Engineer: The site features a phenylalanine almost at the tip of the target's N-terminus. The target is a DUF6630 domain-containing protein from Enterocloster, possibly just one domain of it, and the binder is a 63-residue minibinder.

The target sequence is MGFLDRFRKPEKAESQKPAGAGEAGYRQPILEIARLISDGDQEVMGEAAECVSDPKRYFEVHIDRYEERGIEDSDDLELIQWLGLVDILESRGWVCERDWKDELGDFLHFMGKLTGMAANRLSLEREWFDEDGDIQQWCRILDGKWSAREICTAALDLESDCYVLFPCKKSDLEELRHLAGSIHRRIDLAARM

The starting binder is KKLTEEEKEAIAKELEREFYRALGAIYVEFGKDLTPEDFDLVNEILSEIYMKKFEEDVEKAEQ

Predicted complex (target, then binder):
Amino acid sequence: MGFLDRFRKPEKAESQKPAGAGEAGYRQPILEIARLISDGDQEVMGEAAECVSDPKRYFEVHIDRYEERGIEDSDDLELIQWLGLVDILESRGWVCERDWKDELGDFLHFMGKLTGMAANRLSLEREWFDEDGDIQQWCRILDGKWSAREICTAALDLESDCYVLFPCKKSDLEELRHLAGSIHRRIDLAARM
Amino acid sequence: KKLTEEEKEAIAKELEREFYRALGAIYVEFGKDLTPEDFDLVNEILSEIYMKKFEEDVEKAEQ
């Protein structure tokens, strides 16, 4: 049940511990995605390691986050880890989750607060954008404006009406696509979502 | 003087945070070269270290 259980010597019952090849195959991509997006942020990587090492316990510890998303149990450990990754990244300011109906002022506010904005020395200018546009159009504009710095705007796909947005080094995008694809998830340019 | 279960849980909780921070740091340093089996081995080794540290911290606090 708790963390203490892993510190005790196993008895026969622990031989039933699920080590599942699926979980092991899911763990490395989640950790590498977290590392690439957060530039190895220590707090992100520690919590991501917690999430992938014991996703059922992670669900229990952070039940309020999962209930807010309508996830009521930990039966789908892969989903627990995917959503956990997003929540971990957002909690440290590496991504922002925006509704498809977002207004430009709010979009600029939350994008501008991302840790990756400062880390990549990016700027936002309201006059670049059409206020009547949408997230895809605005991200396409950012892709153009940030191209000289080799940065684009990417998203993690939750298969929802929301965009989970982050500034992404162009050199990382193909690896992020591959990593997400390897666990049947999607990361891509936000403008292509 | 024996620690209550609540006091032991507090010690374990701090060690859990330290454990995962260490595991994450090892991944950042070496993770591109770690196989899933290597990651499991690192996890196992750290678990043994932190179990020993938990036992030591409890003993120290109970003295």

Analyst: That is the target's Phe3, and the binder approaches the site with two helices. Every structure and outcome here is computed, not measured. Each design is compared with the best so far, the reference.

Engineer: Binder Glu16 touches target Phe3 and pairs with Arg57, while binder Phe39 rests on target Arg27 and Leu31. Does Glu16Tyr/Phe39Glu help or hurt?

Analyst: It hurts predicted binding. Tyr16 reaches target Phe3, Arg6, Phe7 and Glu50, but Glu39 only grazes Arg27 and Gln28. Both the Arg57 salt bridge and binder Asp40's bridge to Arg27 disappear. Lost charge pairing and hydrophobic cover could each contribute.

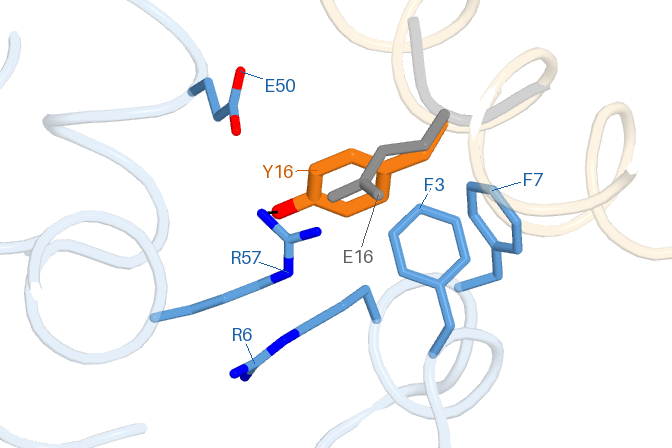
Glu16Tyr by target Phe3, Arg6, Phe7, Glu50 and Arg57, with the old side chain gray, the new one orange and target residues blue. In every panel, a dashed line is a polar contact in that particular model; the text goes by what most predictions agree on, which may be fewer bonds.

Engineer: Binder Leu23 sits on target Ala49, and binder Val28 on Met45. Would Leu23Ile/Val28Tyr be preferred?

Analyst: No, the reference is predicted to bind far better. Ile23 keeps Ala49, while Tyr28 leaves Met45 for target Arg35 and Gly40. The ring may be too large, though this pair cannot separate the causes.

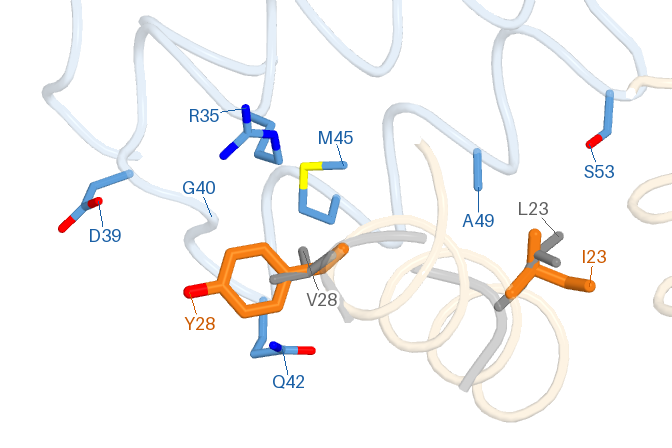
Leu23Ile/Val28Tyr near target Arg35, Gly40, Met45 and Ala49.

Engineer: Binder Leu15 brushes target Phe3, and Glu16 contacts Phe3 and Arg57. How does Leu15Ile/Glu16Leu compare?

Analyst: It closely matches the reference in predicted affinity. Ile15 has no stable contact, and Leu16 keeps Phe3 without the salt bridge. That bridge seems dispensable here, perhaps offset by a new hydrogen bond from binder Leu34's backbone to target Gln28.

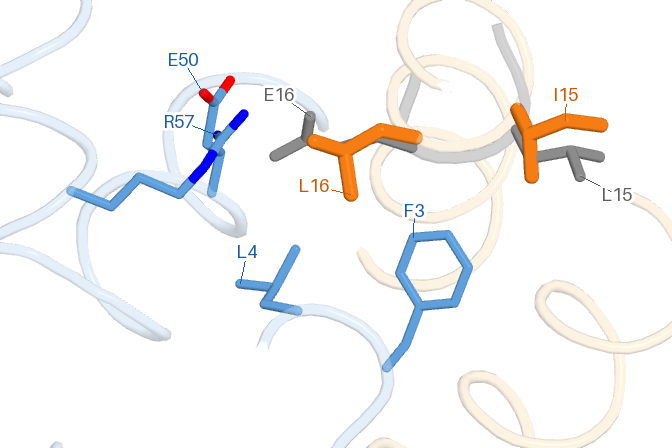
Leu15Ile/Glu16Leu near target Phe3, Leu4, Glu50 and Arg57.

Engineer: Take binder Val28, on target Met45, by itself. State whether Val28Tyr is favourable or unfavourable.

Analyst: Unfavourable in the prediction. Tyr28 touches target Arg35, Gly40 and Met45, but binder Tyr20 loses Phe3. A wider reach apparently cannot replace valine's compact fit. The milder loss suggests that Leu23Ile added to the earlier damage.

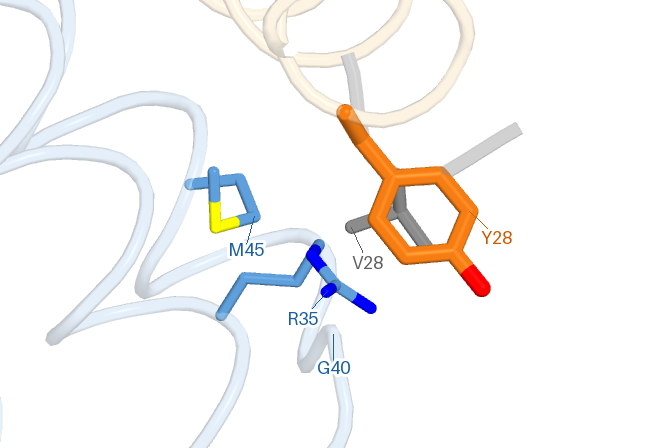
Val28Tyr beside target Arg35, Gly40 and Met45.

Engineer: At that same contact with target Met45, does Val28Glu help or hurt?

Analyst: It hurts predicted binding badly. Glu28 abandons Met45 and lies against target Arg35 without forming a salt bridge. A carboxylate is probably a poor substitute for a small hydrophobic group beside methionine.

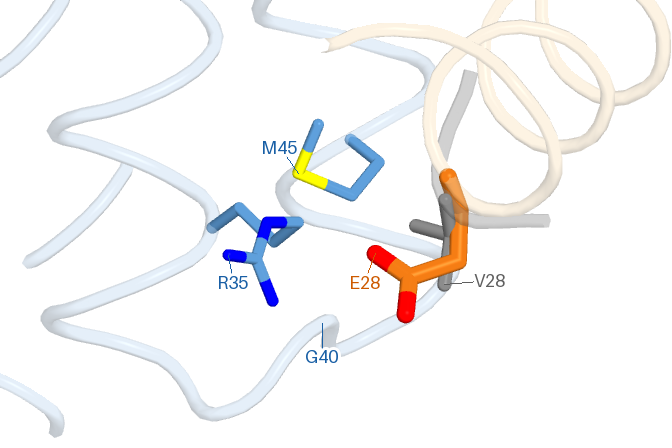
Val28Glu beside target Arg35, Gly40 and Met45.

Engineer: Binder Lys32 lies near the like charge of target Arg35, and binder Asn43 grazes Arg6 and Ser53. Would Lys32Asn/Asn43Ser be preferred?

Analyst: No, neither design is expected to bind better. Asn32 skims target Gln28 and Glu32, and Ser43 makes no lasting contact. The repulsion removed may have been weak, since solvent screens exposed charges.

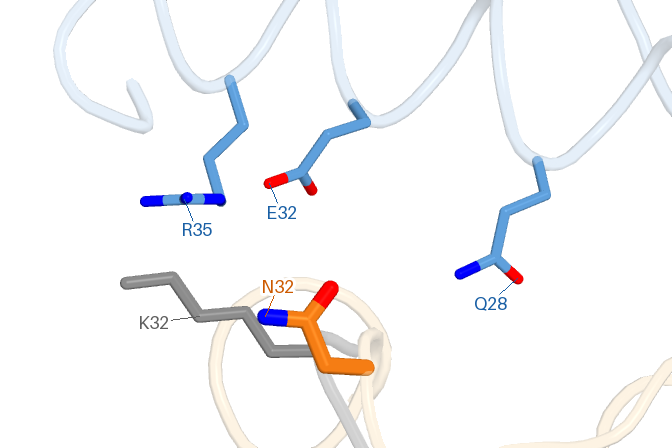
Lys32Asn near target Gln28, Glu32 and Arg35.

Engineer: Binder Phe19 lies against target Phe3. How does Phe19Gln compare?

Analyst: It outperforms the reference in predicted affinity and takes its place. Gln19 hydrogen-bonds to the backbone of target Met1 and Phe3, while binder Ala12 and Leu15 now pack against Phe3. Replacing the ring with a flexible polar side chain may let the target's N-terminus settle more comfortably.

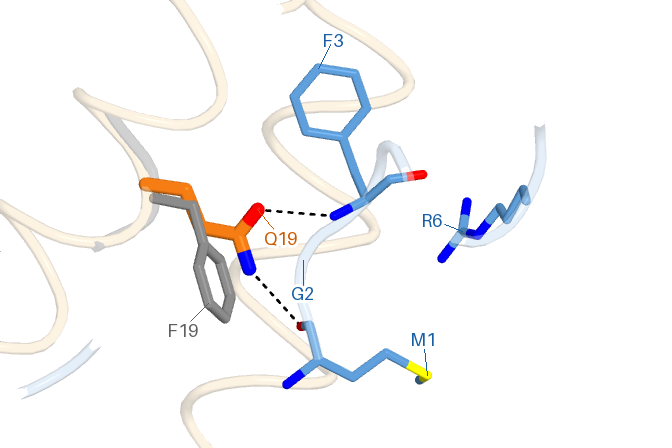
Phe19Gln beside target Met1, Gly2, Phe3 and Arg6.

Engineer: Binder Val28 contacts target Met45, and binder Glu48 now pairs with Arg6. Is Val28Thr/Glu48Leu favourable or unfavourable?

Analyst: Unfavourable, as modelled. Thr28 trades Met45 for target Arg35, and Leu48 touches Arg6 but cannot form the salt bridge. Either could be responsible, although threonine's hydroxyl plausibly suits Met45 less than valine's methyl does.

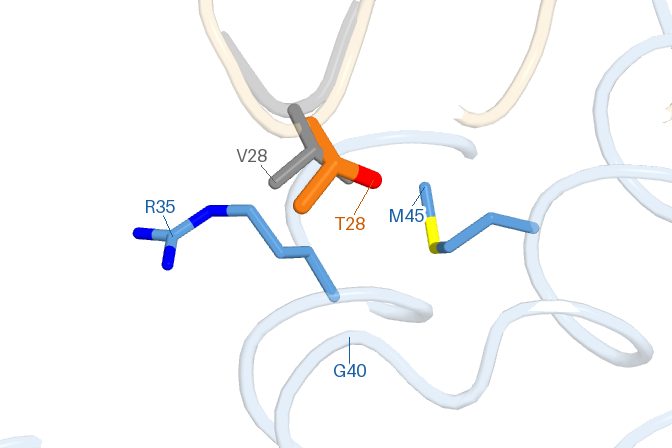
Val28Thr near target Arg35, Gly40 and Met45.

Engineer: Binder Arg21 forms a salt bridge with target Glu43, and binder Gly24 lightly touches Met45, Gly46 and Ala49. Does Arg21Lys/Gly24Asp help or hurt?

Analyst: It hurts greatly in the prediction, which yields no reliable arrangement of the complex. There are thus no new contacts to interpret. Aspartate may crowd the spot where the helices approach closely, but the lysine could also matter.

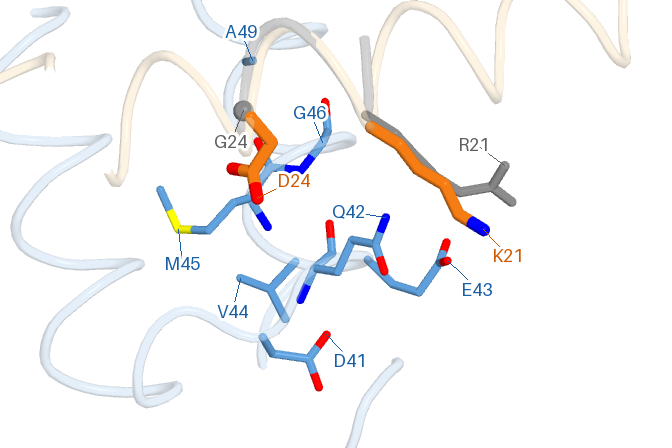
Arg21Lys/Gly24Asp overlaid on the reference pose, near target Glu43, Met45, Gly46 and Ala49.

Engineer: Binder Val42 has no consistent target contact. Would Val42Ser be preferred?

Analyst: No, predicted binding is about the same. Ser42 also stays clear of the target. Binder Gln19 loses its hydrogen bonds to the target backbone at no evident cost, so they may not explain its advantage.

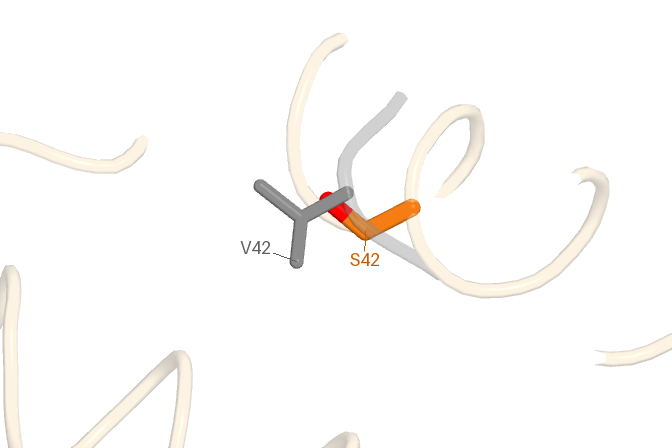
Val42Ser, with no target residue close enough to be drawn.

Engineer: The reference retains Val42, away from the target, and Gln19, bonded to the backbone of target Met1 and Phe3. How does Gln19Lys/Val42Ser compare?

Analyst: It is predicted to bind better and becomes the reference. Ser42 still makes no stable contact, and Lys19 only brushes target Arg6 and Phe7. The pose shifts, so that binder Glu5 and Lys8 meet Phe3 and binder Glu9 pairs with Arg6. Since Val42Ser alone is neutral, lysine probably drives the gain, apparently through this rearrangement more than its own contacts.

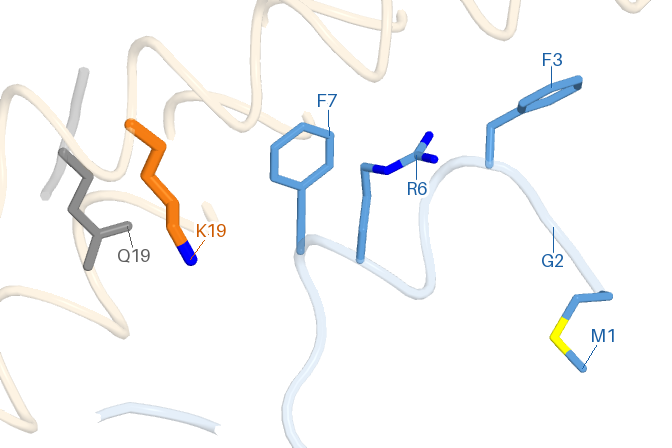
Gln19Lys near target Met1, Phe3, Arg6 and Phe7.

Engineer: Binder Asn43 just reaches target Ser53. State whether Asn43Asp is favourable or unfavourable.

Analyst: Strongly unfavourable for predicted binding. Asp43 still grazes Ser53, but the pose moves, breaking the contacts of binder Glu5 and Lys8 with Phe3 and of Glu9 with Arg6. The local contacts do not explain this. Serine was tolerated here in an earlier pair, so negative charge may be the problem.

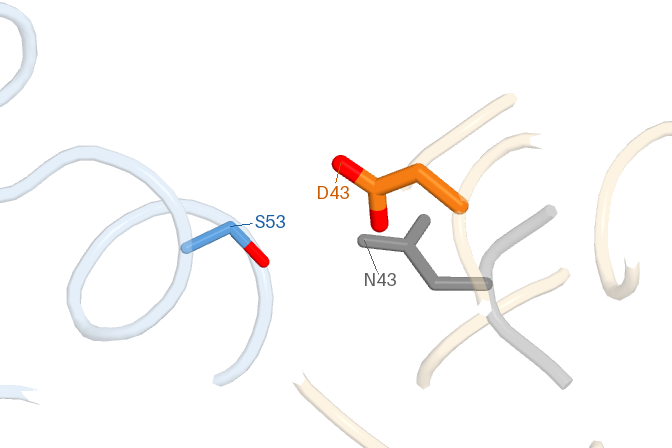
Asn43Asp beside target Ser53, with the earlier binder overlaid on the variant's pose.

Engineer: Binder Ser47 rests on target Phe7. Does Ser47Trp help or hurt?

Analyst: Neither, by prediction. Trp47 hydrogen-bonds to Phe7's backbone and spreads over target Arg8, Lys9 and Pro10. Meanwhile binder Ala12 and Glu16 lose their contact and salt bridge, respectively, with Arg6. The gains and losses may cancel.

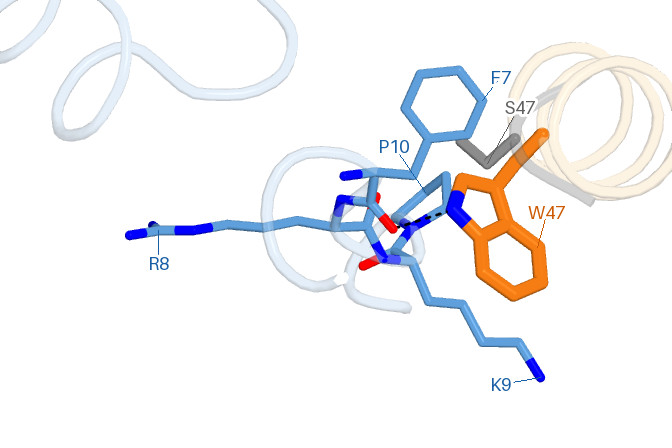
Ser47Trp beside target Phe7, Arg8, Lys9 and Pro10.

Engineer: Binder Gly24 skims target Met45, Gly46 and Ala49. Would Gly24Lys be preferred?

Analyst: No, the reference is expected to bind far better, and the variant has no dependable pose. This time the change is isolated. With both lysine and the aspartate-containing pair faring so poorly, lack of room is a likelier cause than charge.

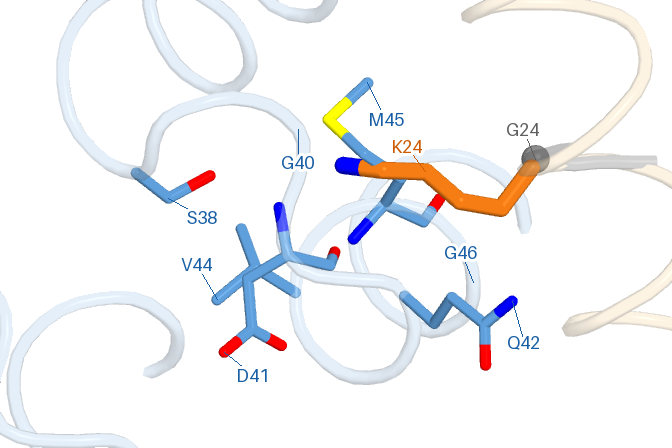
Gly24Lys overlaid on the reference pose, near target Gln42, Val44, Met45 and Gly46.

Engineer: Binder Glu5 lies against target Phe3. How does Glu5Arg compare?

Analyst: It falls far short in predicted affinity. Arg5 keeps Phe3, but binder Ala12 loses Arg6, Glu16 loses its bridge to Arg57, and Tyr20 leaves Ala49. Positive charge may unsettle the binder's fit against the target's basic N-terminal stretch.

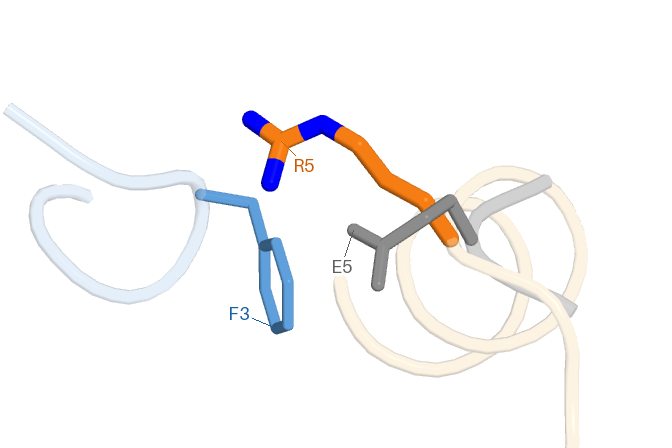
Glu5Arg beside target Phe3, with the earlier binder overlaid on the variant's pose.

Engineer: Which design is best overall?

Analyst: The one carrying Phe19Lys/Val42Ser relative to the start. It has a confidently modelled interface and is predicted to bind far better than the starting binder.

Its sequence is KKLTEEEKEAIAKELEREKYRALGAIYVEFGKDLTPEDFDLSNEILSEIYMKKFEEDVEKAEQ

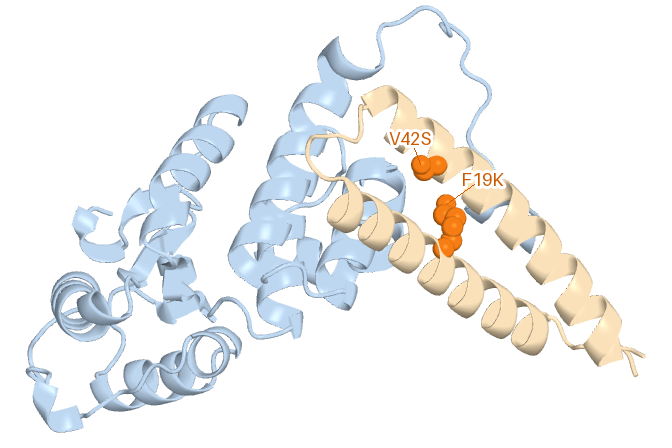
The whole final complex, with the target pale blue, the binder pale orange and the side chains that differ from the start as orange spheres.

Engineer: What does this target want from a binder?

Analyst: The predictions favour cover for two hydrophobic patches. Binder Glu5, Lys8, Glu9, Tyr50, Met51 and Phe54 surround target Phe3, Leu4 and Phe7. Binder Tyr20, Leu23, Tyr27, Val28 and Phe39 cover the face bearing Leu31, Met45 and Ala49. Salt bridges join binder Glu9 and Glu16 to Arg6, Arg17 and Arg21 to Glu43, and Asp40 to Arg27, though these are not tested singly.

Within the binder, the predictions favour glycine at 24, compact hydrophobic valine at 28, and a flexible polar residue at 19, with lysine the best tried. They argue against bulk at 24, tyrosine or glutamate at 28, aspartate at 43 and arginine at 5. Serine at 42 and tryptophan at 47 are tolerated, but extra contact alone does not bring better predicted binding.